# Nanobody substitutions against a Bacillaceae serine aminopeptidase

The target is a serine aminopeptidase S33 domain-containing protein from Bacillaceae.

Target sequence: MHIRPAKELFLKGNDKGILLLHSYTSHTRDMKKLAEYLNKQIDCTCYVPLFNGHGEQSESLLTTTIHDWWKDVQEAYDFLQTQGVKKISVIGLSVGGIFTLKLAQEKPIDRLIVMSVPKDRTP

Starting nanobody, numbered sequentially along the chain: QVQLQESGGGLVQPGGSLRLSCAASGTLSSDGSVGWYRQAPGKERELVASILSNGYPYYAESVEGRFTISRDNVKNTLYLQMNSLKPEDTAMYYCRDKGSGSWGQGTQVTVSS

The two are predicted to dock like this:
């Protein structure tokens, strides 16, 4: 089966913000489905950012560093803050889970959920 | 591989206006945000404005109300209209396409009396 290109998703909702952080391109579909579910079920404002180099032109992944993705995470948090949300919760998968833990050390986060993060990697 | 080229920078007095253009050699990403960053001497590069893939704009607090970002998908060009310029806006301005990971080479904006 051909892997589909990753795409960012923003769903405007109420004043409860949820940032959903993917890992690799195959994970963005699951994060987008979760965001759609949460937005539909509880009317939260959801953002699934696209990390640098994960678009249709995926050859650029080889030139992108983990530091670039960390900057993308910080920018995504800041974007969500401008959308009229009062609290931001973060859900992260794998590498996105590591970023979730790191973000919690630097920014106000209401709740966090991390999935499929290696057991020996903690903040 | 998308190549990005900025233009429209220059020297302007406080209160003046400039319009930056970012011409892409191919299609600007529809998968991720495209935007403008700036870097002043001795400071980190910071996000100024972006357009998400769904068309939602973002503006940094320091420029909201003064700057307007737009894109032309026919011309594959990203624009930044900068009004009411202040000395604090002096920086090298870069275009970025997050989908492809491409950066432009930058255009200098200098606001001085």
């Amino acid at each position: 089966m051909h892997i589909r290109p990753a795409k960012e998703l923003f769903l405007k909702g109420n004043d409860k913000g949820i940032l959903l952080l993917h890992s690799y391109t195959s994970h963005t579909r699951d994060m987008k489905k979760l965001a759609e579910y949460l937005n539909k079920q509880i009317d939260c404002t959801c953002y699934v950012p696209l990390f640098n180099g994960h678009g249709e032109q995926s050859e650029s992944l080889l030139t992108t560093t983990i530091h670039d993705w960390w900057k993308d995470v910080q920018e995504a948090y800041d974007f969500l803050q401008t959308q009229g949300v009062k609290k931001i919760s973060v859900i992260g998968l794998s590498v996105g889970g590591i970023f979730t833990l790191k973000l919690a050390q630097e920014k106000p986060i209401d709740r966090l959920i991390v999935m499929s993060v290696p057991k020996d990697r903690t903040p | 591989q998308v190549q990005l080229q900025e233009s429209g920078g220059g020297l302007v007095q406080p209160g003046g206006s400039l319009r930056l253009s970012c011409a892409a050699s191919g299609t600007l990403s529809s998968d991720g945000s495209v935007g403008w960053y700036r870097q002043a001497p001795g400071k980190e590069r910071e996000l100024v404005a972006s357009i998400l893939s769904n068309g939602y704009p973002y503006y940094a607090e320091s420029v909201e109300g003064r700057f307007t970002i737009s894109r032309d998908n026919v011309k594959n060009t990203l624009y930044l209209q900068m009004n009411s310029l202040k000395p604090e806006d002096t920086a090298m301005y870069y275009c970025r396409d997050k989908g492809s990971g491409s950066w432009g080479q930058g255009t200098q904006v200098t606001v001085s009396s």

All structures and binding outcomes here come from computation, not experiment.

## Y56D+R96N+G99D

Can I order Y56D+R96N+G99D without worrying about losing binding?

No, binding is predicted to drop sharply. In the starting binder, Tyr56 rests on target Phe10, Arg96 forms salt bridges with target Asp72 and Glu75, and Gly99 hydrogen-bonds to the backbone of target Gly55. The mutant has no reliable bound structure, perhaps because it sheds a ring and turns more negative against an acidic surface. The starting nanobody remains the parent sequence.

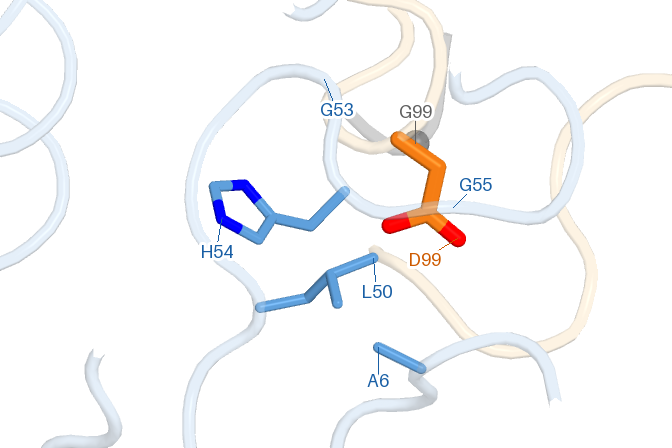
G99D overlaid on the parent's pose, with the old residue gray, the new one orange and target residues including Gly53, His54 and Gly55 blue. These views use one predicted model apiece and draw its polar contacts as dashes; the text goes by what most predictions agree on, which may be fewer bonds.

## P57L+G99K+S100F

How would you characterise the impact of P57L+G99K+S100F on the bound state?

The modelled bound state is stabilised, and this mutant becomes the parent sequence. Binder Leu57 only grazes the target, while Lys99 and Phe100 give up hydrogen bonds to target Gly55 and Ser60, and binder Arg96 loses its salt bridges. New CDR2 packing may compensate: Tyr56 reaches target Phe79, and Tyr58 reaches target Asp78. No single substitution can be credited.

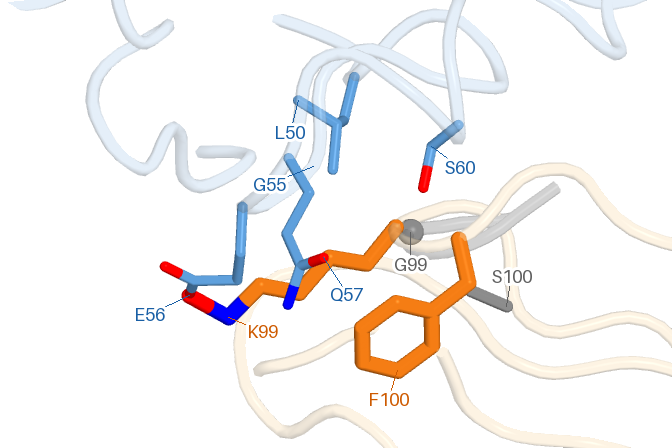
G99K and S100F with target Gly55, Glu56 and Ser60.

## S53D+R96Q+S102T

Does S53D+R96Q+S102T bind the target more tightly than the parent sequence?

No; predicted binding is far weaker, with no dependable pose. Binder Ser53 hydrogen-bonds to target Glu8 in the parent, so aspartate would probably set two negative charges side by side. Gln96 replaces an arginine bonded to target Asn52, while binder Ser102 has no lasting contact to lose.

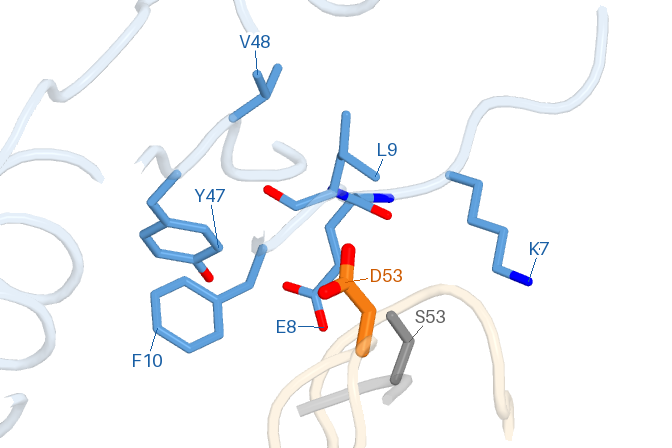
S53D overlaid on the parent's pose, with target Lys7, Glu8 and Phe10.

## D31E+F100R

Does D31E+F100R improve binding to the target?

No, it is predicted to be roughly neutral, so the parent sequence stays. Binder Glu31 repeats the aspartate's packing against target Lys7 and its backbone bond to target Glu8. Arg100 gains a salt bridge with target Glu56, but the cost of removing water from both charges may offset it.

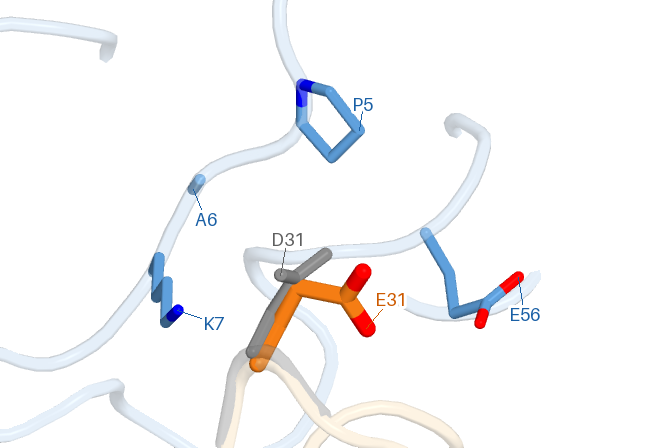
D31E with target Pro5, Ala6 and Lys7.

## D31E+G32A+S33T

Would D31E+G32A+S33T be a gain or a loss for binding?

A predicted gain, and all three CDR1 substitutions enter the parent sequence. Binder Glu31 and Ala32 keep their predecessors' contacts. Thr33 retains a backbone hydrogen bond to target Glu8 and adds a side-chain one, although binder Arg96 lets go of target Asn52. Threonine's branching may hold its hydroxyl in place, but its contribution is not isolated.

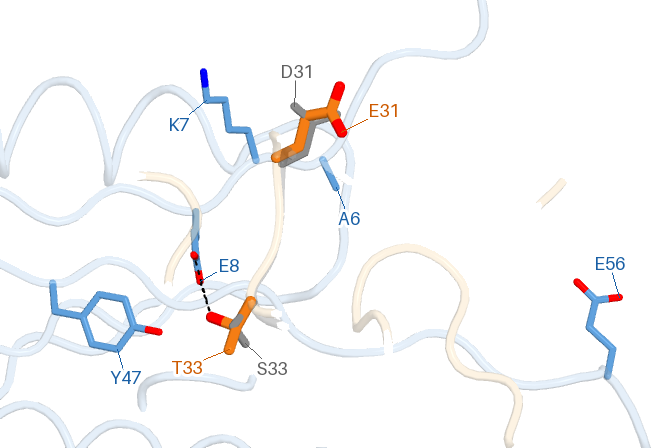
D31E and S33T with target Lys7, Glu8 and Tyr47.

## L52F+F100R

Can I order L52F+F100R without putting binding at risk?

No, a large drop is expected. Binder Leu52 nestles among target Glu8, Phe10, Tyr47 and Phe79; Phe52 keeps the last two and adds target Glu75. Nearby, binder Asn54 and Tyr56 leave target Phe10 for the region around Thr82, while binder Arg100 merely brushes target Asn52. This exchange of contacts does not clearly explain so large a loss.

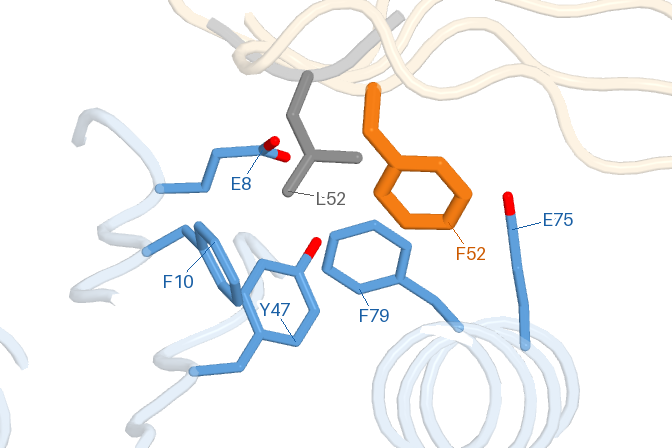
L52F with target Phe10, Tyr47, Glu75 and Phe79.

## E31S+A32G+L52F

What does E31S+A32G+L52F do to the bound state?

The computed bound state is strongly destabilised. Binder Ser31 preserves the contacts with target Lys7 and Glu8, and Gly32 loses a faint one with target Leu50. With Phe52, CDR2 again leaves target Phe10. A more flexible CDR1 might support that arrangement poorly, though the effects cannot be separated.

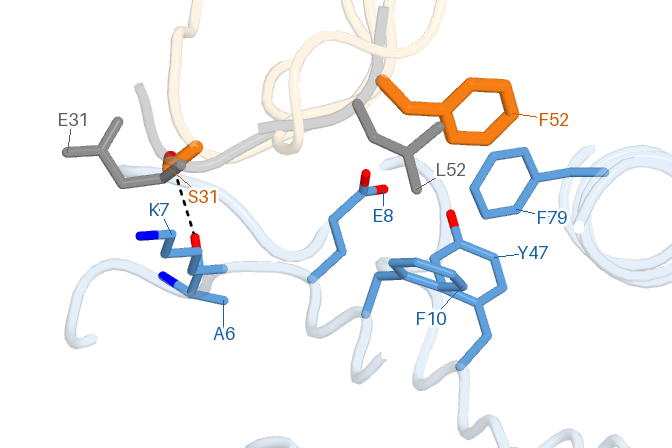
L52F and E31S with target Lys7, Glu8, Tyr47 and Phe79.

## L52Y+S53N+K98R

Does L52Y+S53N+K98R hold the target more tightly than the parent sequence does?

No; binding is expected to be much weaker, and no convincing complex emerges. In the parent, Leu52 meets the target's aromatic patch, Ser53 bonds to target Glu8, and Lys98 pairs with target Asp72 and Glu75. Charge is conserved but every replacement is larger, so a poor fit is plausible.

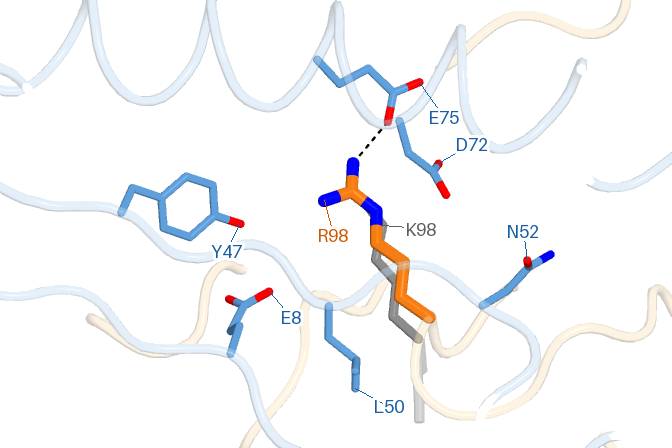
K98R with target Asn52, Asp72 and Glu75.

## Y56K+R96Y+G101L

Does Y56K+R96Y+G101L improve binding?

No, it makes predicted binding much worse and leaves the pose uncertain. Lys56 removes the binder ring that lies against target Phe10 and Phe79. Binder Arg96 and Gly101 only skim the target loop around Asn52, so lost aromatic packing or a reshaped CDR3 could be responsible.

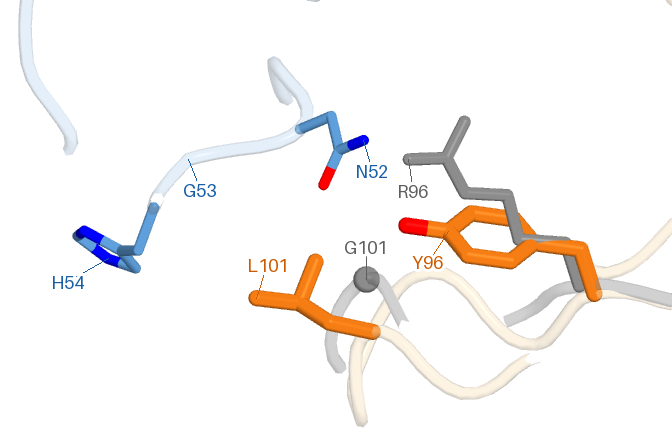
G101L and R96Y with target Asn52, Gly53 and His54.

## S53E+Y56A+K98P

Would S53E+Y56A+K98P be a gain or a loss?

A heavy predicted loss, without a trustworthy bound structure. Judging from the parent, Glu53 would face the like charge of target Glu8, and Ala56 would be too short to cover target Phe10 and Phe79. Pro98 cannot form the lysine's salt bridges to target Asp72 and Glu75.

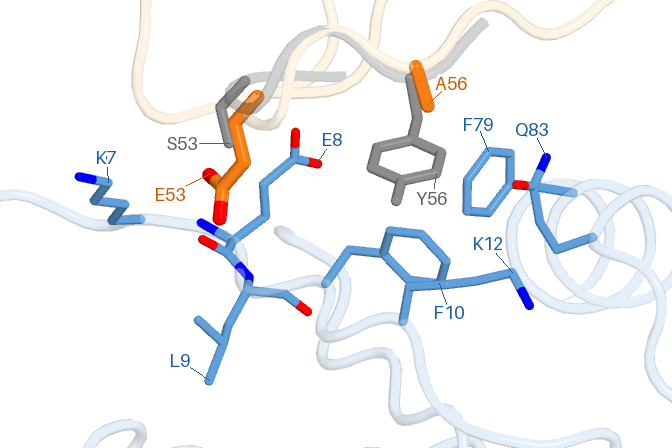
S53E and Y56A overlaid on the parent's pose, with target Glu8, Phe10 and Phe79.

## E31K+S53R

Is E31K+S53R safe to order if I want to keep binding?

No, binding is predicted to fall steeply, and the mutant cannot be placed reliably. Binder Lys31 would bring positive charge beside target Lys7. Arg53 looks complementary to target Glu8, but may be too long for the space where serine hydrogen-bonds at close range.

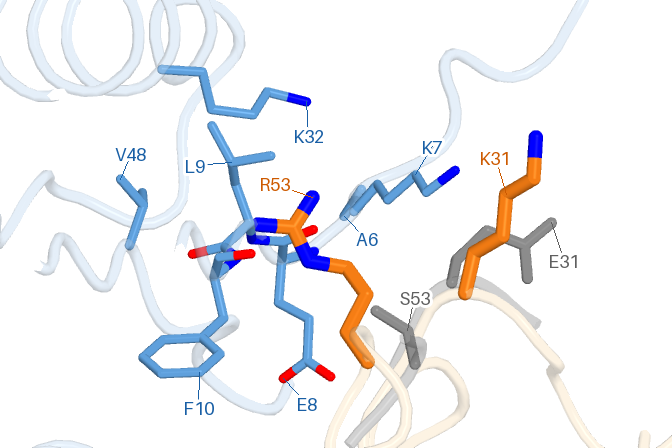
E31K and S53R overlaid on the parent's pose, with target Lys7, Glu8 and Phe10.

## L52F+K99G

How would you characterise the effect of L52F+K99G on the bound state?

The modelled bound state is stabilised, making this the new parent sequence. The pose shifts: binder Phe52 keeps the leucine's contacts with target Tyr47 and Phe79 but releases Glu8 and Phe10. Binder Lys99 has no steady partner in the old parent, whereas the restored Gly99 bonds backbone to backbone with target Ala6. Binder Glu31 gains a salt bridge to target Lys7, and Asn54 a hydrogen bond to target Gln83.

Because Phe52 also occurs in much poorer mutants, its value seems to depend on context. Glycine may let CDR3 settle into a pose that suits the larger ring.

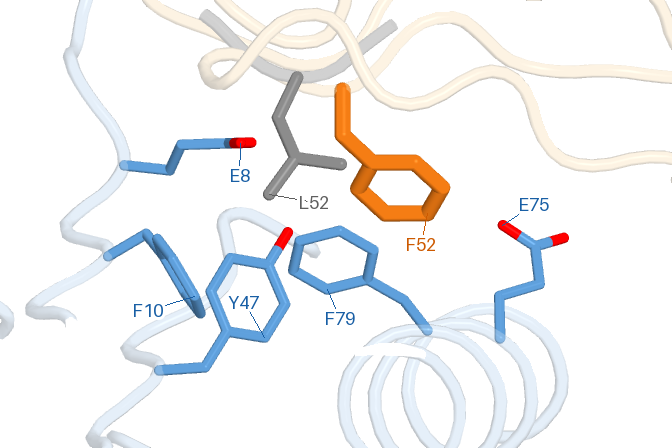
L52F with target Glu8, Phe10, Tyr47 and Phe79.

## T27W+R96Y+G101Y

Does T27W+R96Y+G101Y bind more tightly than the parent sequence?

No; computed binding is weaker. Binder Trp27 brushes target Ile3 and Pro5, and Tyr101 lies against target Ala6 and His54. Tyr96 trades a salt bridge with target Asp72 for packing against target Asn52, and binder Tyr37 loses its hydrogen bond to target Glu75. The added rings apparently fail to repay the lost polar contacts.

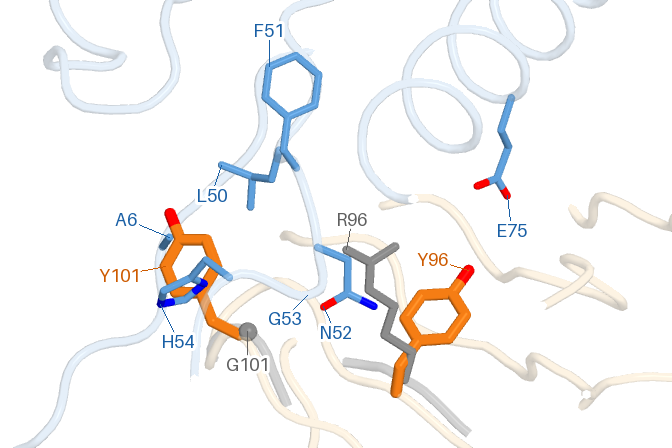
G101Y and R96Y with target Ala6, Asn52 and His54.

## E31D+T33S+N54D

Does E31D+T33S+N54D improve binding to the target?

No, predicted binding is far worse, with no settled pose. Shortening binder Glu31 may strain its salt bridge to target Lys7, and Ser33 may hold target Glu8 and Tyr47 less firmly than threonine. Asp54 would put a charge where the parent's neutral asparagine touches target Phe10 and Phe79.

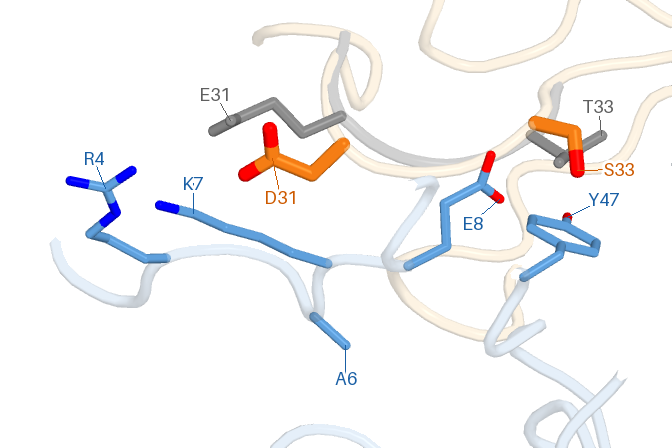
E31D and T33S overlaid on the parent's pose, with target Lys7, Glu8 and Tyr47.

## S29N+S53E+N54D

Would S29N+S53E+N54D be a gain or a loss for binding?

A large predicted loss, with no credible complex. Binder Ser29 has only a glancing contact with target Pro5, so the CDR2 substitutions are likelier causes. Glu53 could repel target Glu8, and Asp54 would again bring a carboxylate to the target's aromatic patch.

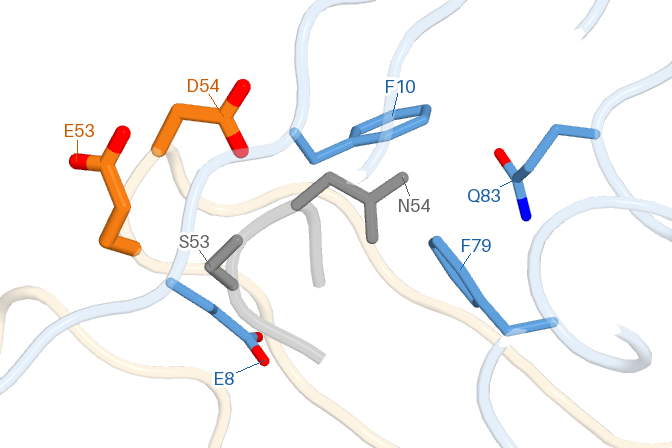
S53E and N54D with target Glu8, Phe10, Phe79 and Gln83.

## Y58D+F100K

Can I order Y58D+F100K without worrying about binding?

No, binding is expected to drop. Binder Tyr58 leans on target Asp78 and Thr82, whereas Asp58 makes no lasting contact and may be repelled by that acidic helix. Lys100 still touches target Pro5, though perhaps less snugly than a ring does.

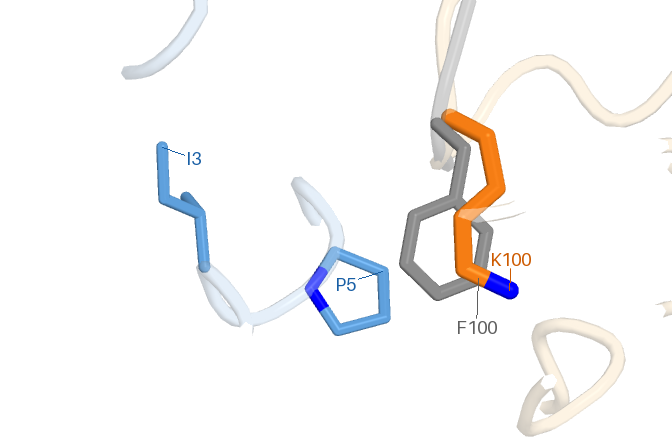
F100K with target Ile3 and Pro5.

## S29I+A32K+T33S

How does S29I+A32K+T33S affect the bound state?

The bound state is predicted to be greatly destabilised, and its geometry is uncertain. Binder Ala32 sits near target Ala6, Glu8 and Leu50, where lysine may not fit. Ser33 might loosen the hydrogen bonds to target Glu8 and Tyr47, while Ile29 alters only a marginal contact with target Pro5. The parent sequence stands.

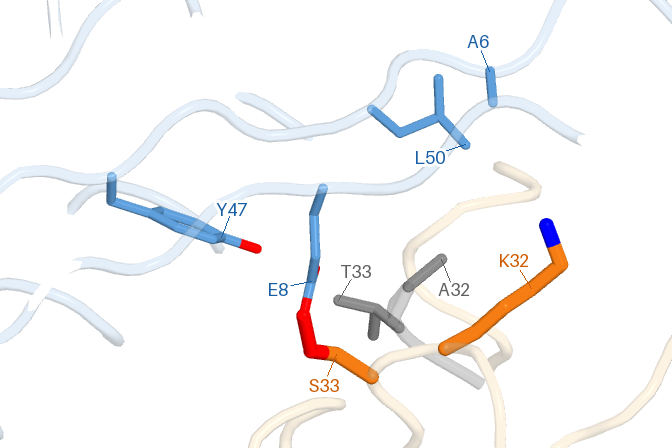
T33S and A32K with target Ala6, Glu8, Tyr47 and Leu50.

## D31E+G32A+S33T+L52F+P57L+S100F

The best design is the L52F+K99G mutant, which carries these six net substitutions and is predicted to bind far better than the starting nanobody.

Final sequence: QVQLQESGGGLVQPGGSLRLSCAASGTLSSEATVGWYRQAPGKERELVASIFSNGYLYYAESVEGRFTISRDNVKNTLYLQMNSLKPEDTAMYYCRDKGFGSWGQGTQVTVSS

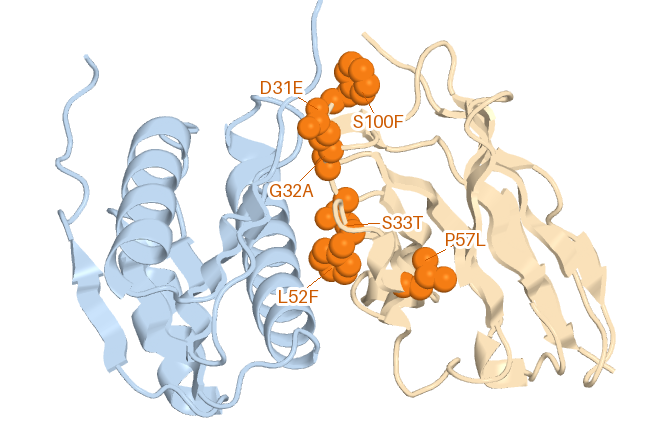
The final complex, with the target pale blue, the binder pale orange and side chains that differ from the start as orange spheres.

Around target Lys7 and Glu8, the predictions favor an acidic binder Glu31, a small residue at 32, and compact hydroxyl side chains at Thr33 and Ser53. Over the target's aromatic patch and adjoining helix, they favor a neutral binder Asn54 and rings at Tyr56 and Tyr58. Binder Phe52 is favored only in the company of Gly99, in a pose where Phe100 meets target Pro5.

The target's acidic Asp68, Asp72 and Glu75 are matched by binder Arg45, Arg96 and Lys98. The framework adds Tyr37 and Leu47 against target Glu75, and Glu44 against target Lys71.

The predictions disfavor acids at binder positions 53, 54, 56 and 58, anything larger than serine at 53, and replacing Arg96 or Lys98. Each of these warnings is inferred from mutants that carry several substitutions at once.